Side-chain changes in a nanobody against a NifU domain protein

The surface this nanobody covers is largely nonpolar, with aromatic and aliphatic side chains drawn from helices, strands and loops. It belongs to the NIF system FeS cluster assembly NifU N-terminal domain-containing protein of Gammaproteobacteria. All structures and effects on binding described here are computed rather than measured.

Target sequence: MSSRNAVIDRFLTPAHAAADSDIDQWHNESVQQTPGADAWCRLLVQPVCAHSYRARFWAYGPPAVIAAADWLCEQVERDGIEVTARIKPGDVAAALDLAASERHIGILVIDALATAASNLGR

Starting nanobody: QVQLVESGGGLVQAGGSLRLSCAASRSDVRIGYAGWYRQAPGKQRELVADIFGKGSINYADSVKGRFTIARDNAKNTAYLQMNSLKPEDTAVYYCNAMIPESPQGMLWGQGTQVTVSS

Predicted structure:
């Protein structure tokens, strides 16, 4: 039984959606899924102070994409950028109880985070 | 700024039909995701149907076979055809949409009341 409520709740009220004022500050890779869907995700990560980060996302896709990006931003803000070494696409899918047909969404958002983290390293 | 304008709600007898419309206020945008949600008094808002991309469609189990979602890209409008209506379909129905060119926020309509009398 999928946990569709968890996905829909985040989709309807995402805590980490980027504002228009965030758009010109950063660049992140956009990733589209294979034929039949053209979803993409952009993650914005900004240091606030030592070991503390602000994370936002700009994404387009079905509810699971928005939910996954929002969840991942939450992990970055809670645990710092070190989550890039710990959290794998399967963890995203497990946290949101994504269907088998949705498991590529974990790859999408993790790749966006890895790119954003690499940009901080210069 | 884009707004969503909903129409087509109202009062209908059980077994009847209604067609809800949700139109974007600007012609220079494209609705890429559209979803219909409903909320009955005292209940949480629930997904009824959505459509994404080239026509990937989902329906709530309670409406499968009775409701049909469609999107007309030329008119920037999403539709929900509701057939064989039941009293338990009574709710405020909300349109939700995302536009690929400006995807940061969900757009919501103001809601339209659907009332199904027995």
């Amino acid at each position: 039984m999928s946990s569709r409520n968890a996905v829909i709740d985040r989709f309807l009220t995402p805590a980490h959606a980027a504002a228009d004022s965030d758009i010109d500050q950063w660049h992140n890779e956009s990733v589209q899924q294979t034929p039949g869907a053209d979803a993409w995700c952009r993650l914005l990560v900004q240091p606030v102070c030592a070991h503390s980060y602000r994370a936002r996302f700009w994404a387009y896709g079905p509810p699971a994409v928005i939910a996954a990006a929002d969840w991942l931003c939450e992990q970055v803000e809670r645990d710092g950028i070190e989550v890039t070494a710990r959290i794998k696409p399967g963890d995203v899918a497990a946290a949101l109880d994504l269907a088998a047909s949705e498991r590529h969404i974990g790859i999408l958002v993790i790749d966006a985070l890895a790119t954003a983290a690499s940009n901080l390293g210069r | 700024q884009v707004q969503l304008v909903e129409s087509g709600g109202g009062l209908v007898q059980a077994g009847g039909s209604l067609r809800l419309s949700c139109a974007a206020s600007r012609s220079d945008v494209r609705i890429g995701y559209a979803g219909w949600y409903r909320q009955a008094p005292g209940k949480q808002r629930e997904l009824v149907a959505d459509i994404f991309g080239k026509g990937s469609i989902n329906y709530a189990d309670s409406v499968k076979g009775r409701f049909t979602i469609a999107r007309d890209n030329a008119k920037n409008t999403a539709y929900l055809q509701m057939n064989s209506l039941k009293p338990e379909d009574t709710a405020v129905y909300y349109c939700n949409a995302m536009i690929p060119e400006s995807p940061q926020g969900m757009l919501w309509g103001q809601g339209t009341q659907v009332t199904v009398s027995s």

Numbering is sequential along each chain. At the start, the binder's CDR1 and framework meet target Ile8, Phe11, Leu12 and Pro63, CDR2 lies over target Tyr60 to Pro62, and CDR3 reaches from target Phe11 to Trp58. Every change is made to the binder, and each trial is compared with the baseline, the best design so far.

Q: What does D50L+F52V+P103H do to the starting design?

A: It is expected to reduce affinity greatly, and no reliable complex emerges. In the baseline, binder Asp50 grazes target Pro63, binder Phe52 covers target Asp38, Ala39 and Tyr60 to Pro62, and binder Pro103 rests on target Trp58. The effects at these positions cannot be separated here, and the set is dropped.

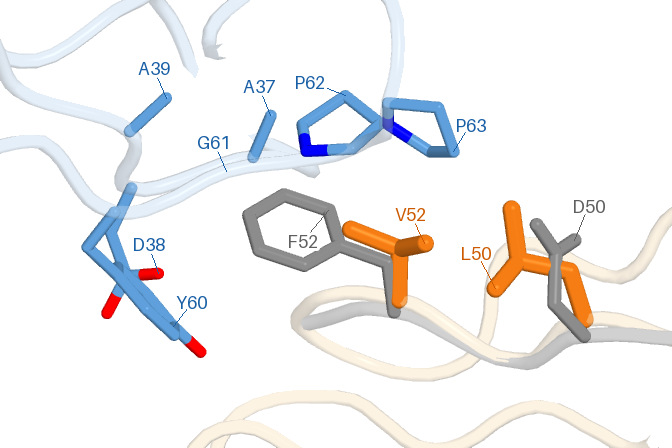
F52V and D50L overlaid on the earlier pose near target Tyr60 and Pro63, with old side chains gray, new ones orange and target residues blue. Dashes in these pictures mark polar contacts in a single prediction; the text follows the consensus of the predictions, so the two can differ.

Q: How does D50S+F52P+Q104K fare?

A: It is predicted to be strongly deleterious and is not kept. Proline removes the aromatic ring from CDR2 and restricts its backbone, while lysine replaces the CDR3 glutamine that hydrogen bonds to target Asp20. The variant's placement is too uncertain to show which change matters.

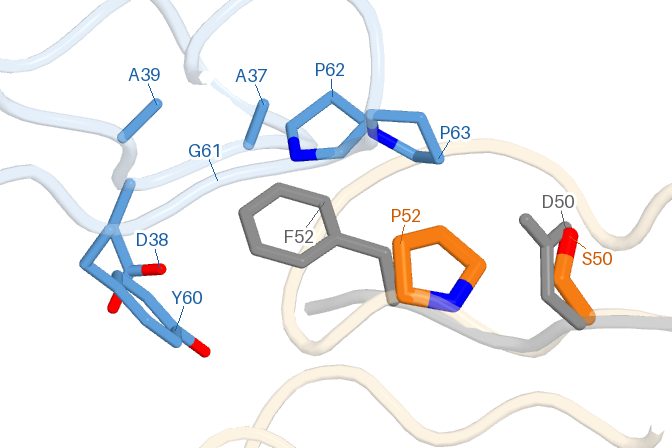
F52P and D50S overlaid on the earlier pose near target Asp38, Tyr60 and Pro63.

Q: What follows from G32I+Y33H+P103E?

A: The set is expected to hurt badly, so the starting design stays. In CDR1, Gly32 only brushes target Tyr60, while binder Tyr33 lies against target Phe11 and Pro63. Added bulk, a smaller ring or a new charge near target Trp58 could each be responsible, but there is no dependable pose to inspect.

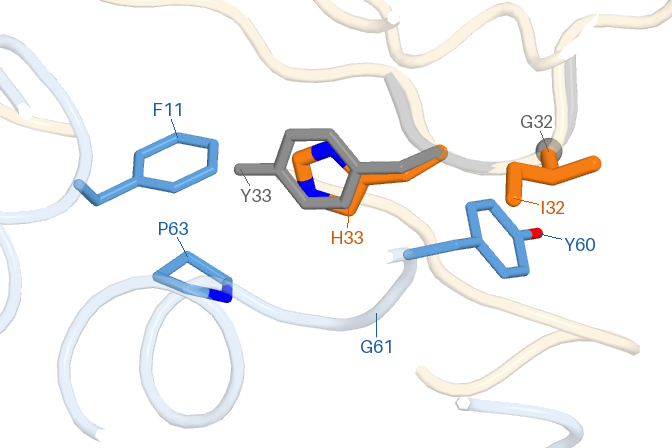
Y33H and G32I overlaid on the earlier pose near target Phe11, Tyr60 and Pro63.

Q: What is the effect of G55S+I99F+M106R?

A: It is expected to enhance affinity, and all three changes enter the baseline. In CDR3, Arg106 keeps methionine's contact with target Phe11 and also reaches target Pro14. Binder Phe99 lightly touches target Tyr60, where isoleucine has no steady contact, and CDR2 position 55 has none before or after. Arginine's long stem and polar tip may suit the edge of a nonpolar patch, though no single change can be credited.

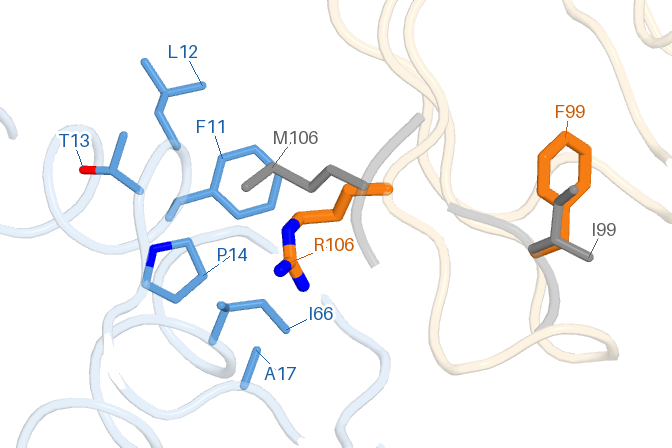
M106R and I99F with target Phe11, Leu12 and Pro14.

Q: What does D50L do alone?

A: The modelled interaction gets much weaker, and Asp50 stays. Leucine turns a glancing contact with target Pro63 into packing. Hydrogen bonds also appear from the binder backbone at Gly32 and Pro100 to target Tyr60 and Trp40, respectively, and from binder Arg106 to the backbone of target Leu12. These apparent gains do not explain the result.

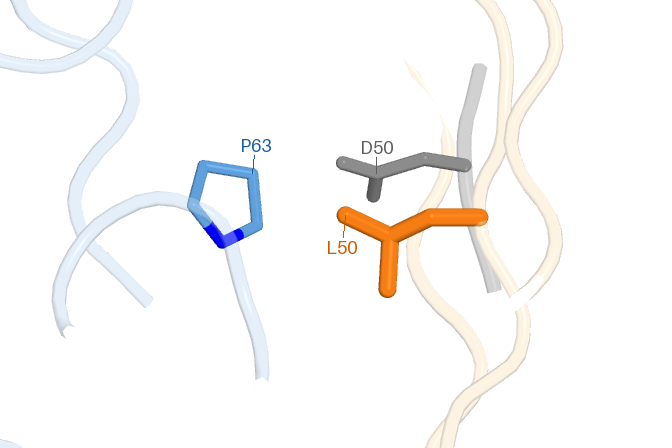
D50L beside target Pro63.

Q: How does the design respond to S102D in CDR3?

A: The change is predicted to be beneficial and is carried forward. Neither serine nor aspartate holds a steady contact with the target. Elsewhere, binder Pro103 gains target Ala59, and binder Asn96 loses target Phe11. An indirect effect on loop shape or charge is possible, but the contacts leave the cause open.

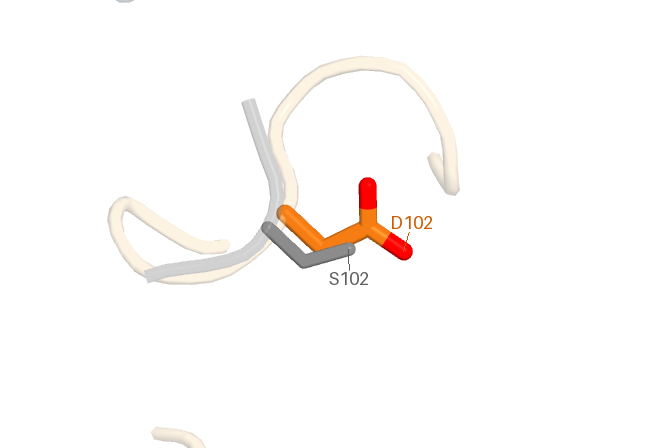
S102D, with no target residue near enough to be drawn.

Q: What happens with F52V by itself?

A: It is predicted to be very harmful, leaving no credible pose, and is discarded. Binder Phe52 now spreads across target Ala39, Tyr60, Gly61 and Pro62. Valine is also nonpolar, but its short, branched side chain probably cannot cover what a flat ring does.

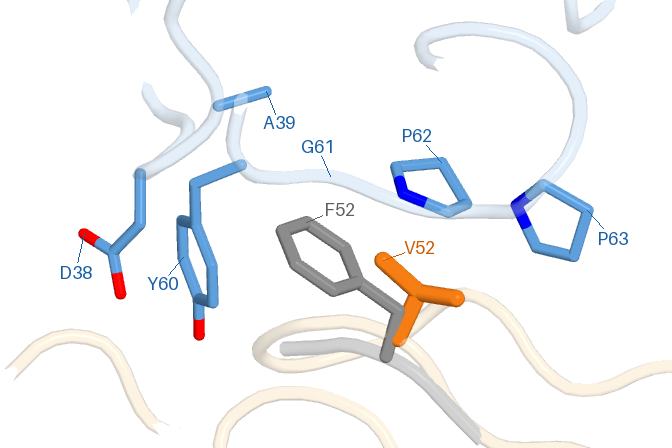
F52V overlaid on the earlier pose near target Ala39, Tyr60, Gly61 and Pro62.

Q: And F52R?

A: This is expected to reduce affinity sharply, so Phe52 remains. The variant cannot be placed with confidence. Arginine has length, but a flexible, charged chain is likely a poor substitute for a ring lying over target Gly61 and Pro62.

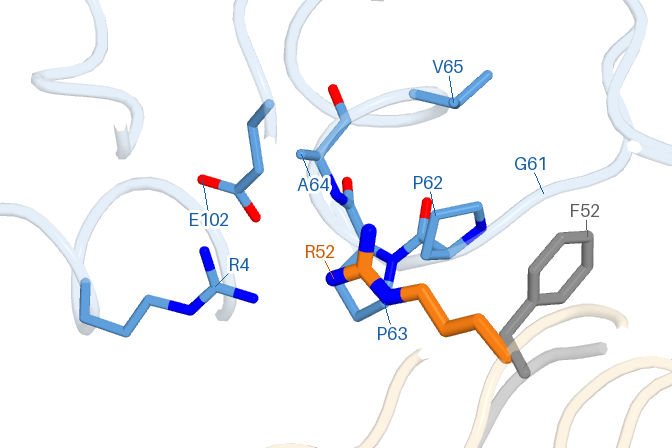
F52R overlaid on the earlier pose near target Arg4, Pro62 and Glu102.

Q: What does Y33D do in CDR1?

A: It is predicted to be highly deleterious and is set aside. Tyrosine bridges target Phe11 and Pro63, whereas the aspartate variant yields no trustworthy complex. The likely cost is lost ring packing, together with a charge placed between nonpolar side chains.

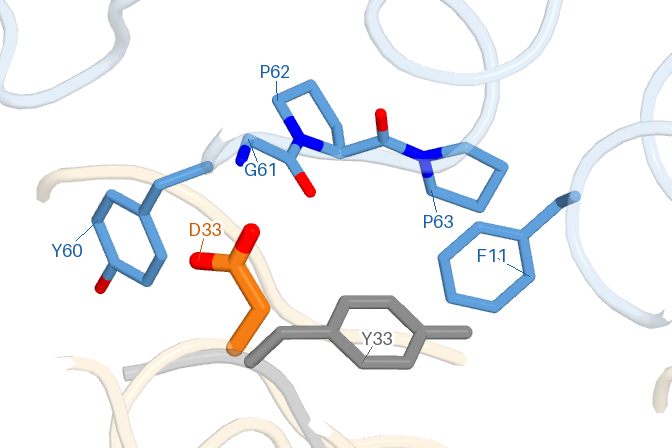
Y33D overlaid on the earlier pose near target Phe11 and Pro63.

Q: How does R106F compare with the baseline?

A: The modelled interaction gets far weaker, and Arg106 is retained. Phenylalanine still rests on target Phe11 but cannot donate arginine's hydrogen bond to that residue's backbone. Binder Asn96 regains target Phe11, while binder Tyr37, Met98 and Pro103 lose target Leu12, Phe11 and Ala59, respectively. The polar tip may help seat the wider interface.

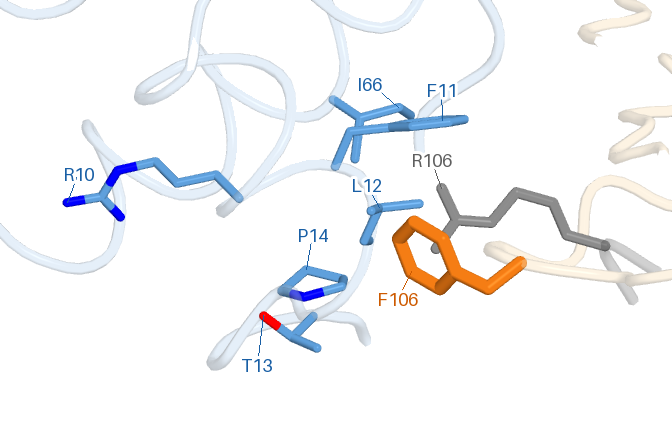
R106F with target Phe11, Leu12 and Pro14.

Q: What comes of M98G+Q104F+R106G, all in CDR3?

A: Together they are expected to hurt considerably, and none is kept. Binder Met98 lies against target Phe11, Tyr60 and Ile66, of which glycine only grazes Tyr60. Binder Gln104 bonds to the backbone of target Ala18 and touches target Trp58, whereas phenylalanine meets target Asp20. Binder Gly106 loses the hold on target Phe11.

Contacts shift elsewhere too: binder Tyr33 trades target Phe11 for Pro62, and binder Leu47 leaves target Ile8. This suggests that the whole binder sits differently.

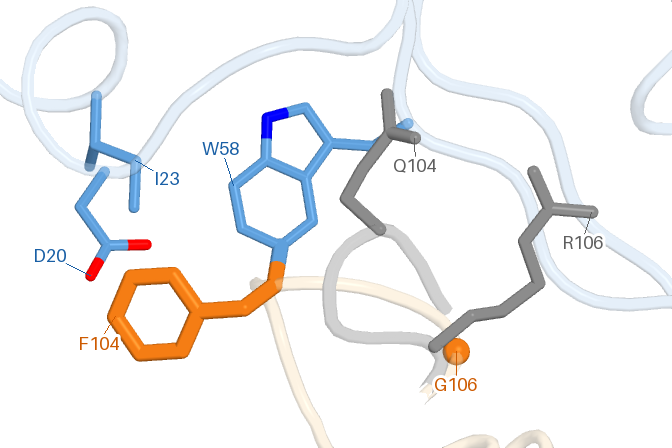
Q104F and R106G, with the old binder overlaid on the new pose, near target Asp20, Ile23 and Trp58.

Q: What is the outcome of F52T?

A: Threonine is predicted to be very harmful and is not adopted. It keeps target Pro62 but gives up target Ala39, Tyr60 and Gly61. A new hydrogen bond from the backbone of binder Gly32 to target Tyr60 apparently cannot replace the ring's coverage.

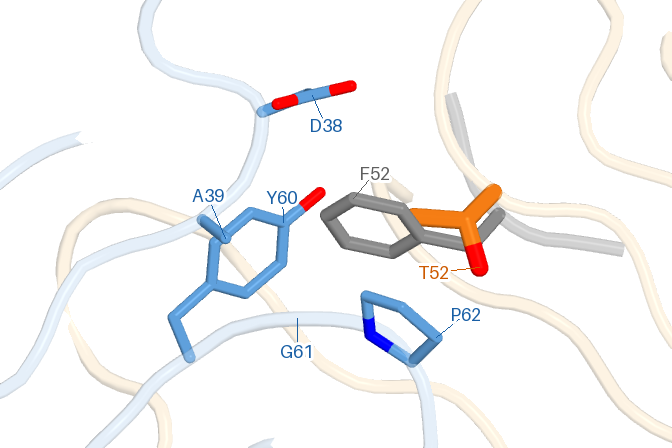
F52T with target Ala39, Tyr60, Gly61 and Pro62.

Q: How does D50I fare?

A: It is expected to reduce affinity greatly, and the baseline holds. Aspartate only skims target Pro63, yet with isoleucine no reliable pose is found. Taken with D50L, this suggests that the position tolerates bulky nonpolar side chains poorly, for reasons the contacts do not reveal.

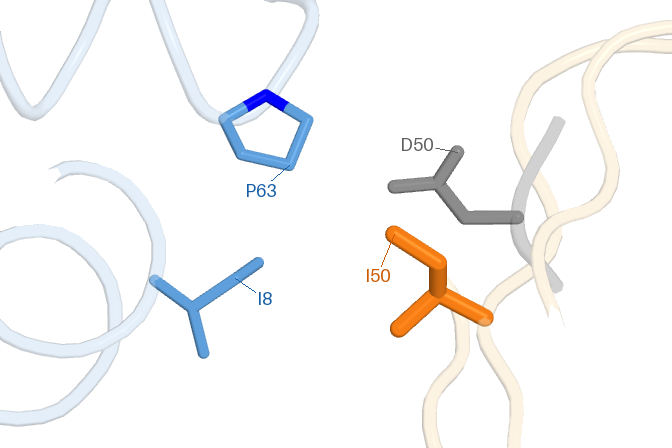
D50I with target Ile8 and Pro63.

Q: What does R30T+P100Y+P103V do?

A: The combination is predicted to be strongly deleterious and is dropped. In the baseline, binder Arg30 has no steady target contact, binder Pro100 touches target Tyr60, and binder Pro103 nestles against target Trp40, Trp58, Ala59 and Tyr60. Replacing both prolines may reshape CDR3, but the variant's pose is uncertain and no change is isolated.

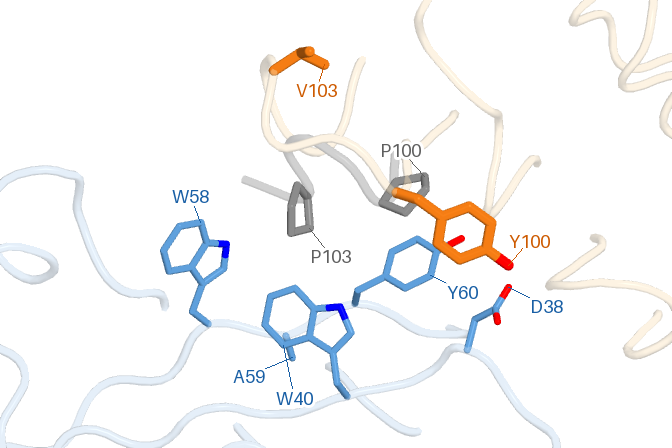
P100Y and P103V overlaid on the earlier pose near target Trp40, Trp58 and Tyr60.

Q: What about F52W?

A: The modelled interaction gets weaker, though less severely than with the other replacements here, and Phe52 stays. Tryptophan preserves packing on target Tyr60, Gly61 and Pro62 and exchanges target Ala39 for Asp38. An aromatic face seems to suit this site, with the larger ring perhaps fitting less neatly.

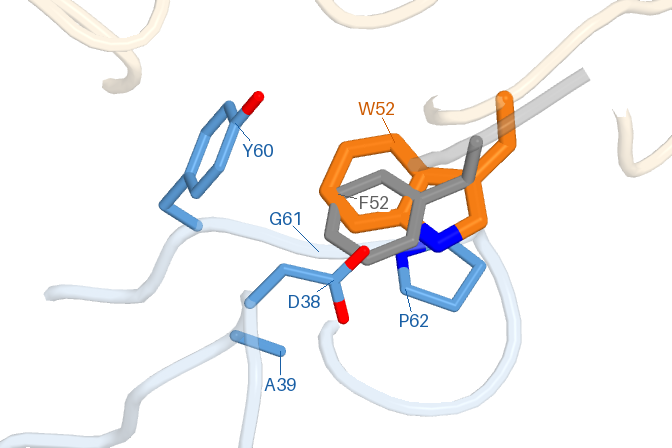
F52W with target Asp38, Ala39 and Tyr60 to Pro62.

Q: What follows from P100L in CDR3?

A: It is expected to help, and it joins the baseline. Leucine, like proline, lies against target Tyr60. Binder Gln104 gains a hydrogen bond to the backbone of target Phe57, and binder Arg106 now touches target Leu12, while binder Pro103 loses target Ala59. Releasing proline's backbone constraint may let the loop settle better while keeping a nonpolar contact.

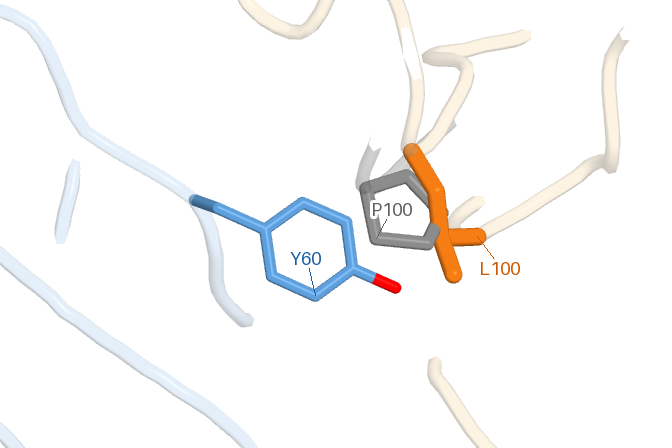
P100L beside target Tyr60.

Q: With binder Leu100 in place, what does R106F do?

A: It is again predicted to be very harmful and is not kept, this time giving no dependable complex. The arginine it replaces lies along target Phe11 and Leu12 and bonds to the Phe11 backbone. The same outcome in two backgrounds supports the inference that nonpolar packing alone is insufficient here.

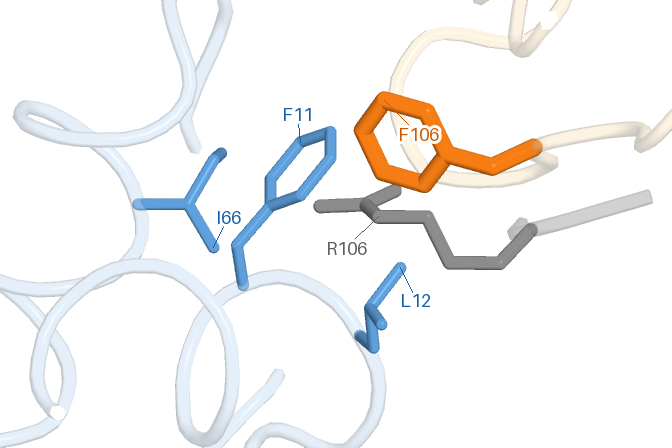
R106F with target Phe11, Leu12 and Ile66.

The best design overall carries G55S+I99F+P100L+S102D+M106R. Its modelled interaction is much stronger than that of the starting nanobody, and its interface is predicted with confidence.

Final sequence: QVQLVESGGGLVQAGGSLRLSCAASRSDVRIGYAGWYRQAPGKQRELVADIFGKSSINYADSVKGRFTIARDNAKNTAYLQMNSLKPEDTAVYYCNAMFLEDPQGRLWGQGTQVTVSS

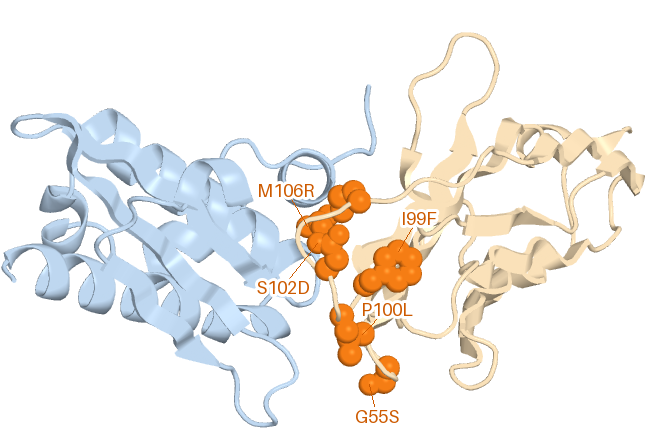
The whole final complex, with the target pale blue, the binder pale orange and side chains that differ from the start as orange spheres.

Against this target, the predictions favor a nonpolar center bordered by hydrogen bonds to the target's backbone. Single changes support phenylalanine at binder position 52, over target Tyr60 to Pro62; tyrosine at binder position 33, between target Phe11 and Pro63; and arginine at binder position 106, which both packs and bonds at target Phe11. They also favor binder Leu100 against target Tyr60, and binder Asp50 and Asp102 despite little or no direct contact.

The rest of the modelled interface has not been tested one position at a time. Binder Met98 lies against target Phe11, Tyr60 and Ile66, binder Pro103 meets target Trp40 and Tyr60, and binder Gln104 bonds to the backbone of target Ala18 and Phe57. Framework Tyr37, Leu47 and Trp108 cover target Ile8 and Leu12.

In the binder, the predictions argue against small, charged or oversized residues at 52, aspartate at 33, leucine or isoleucine at 50, and phenylalanine at 106.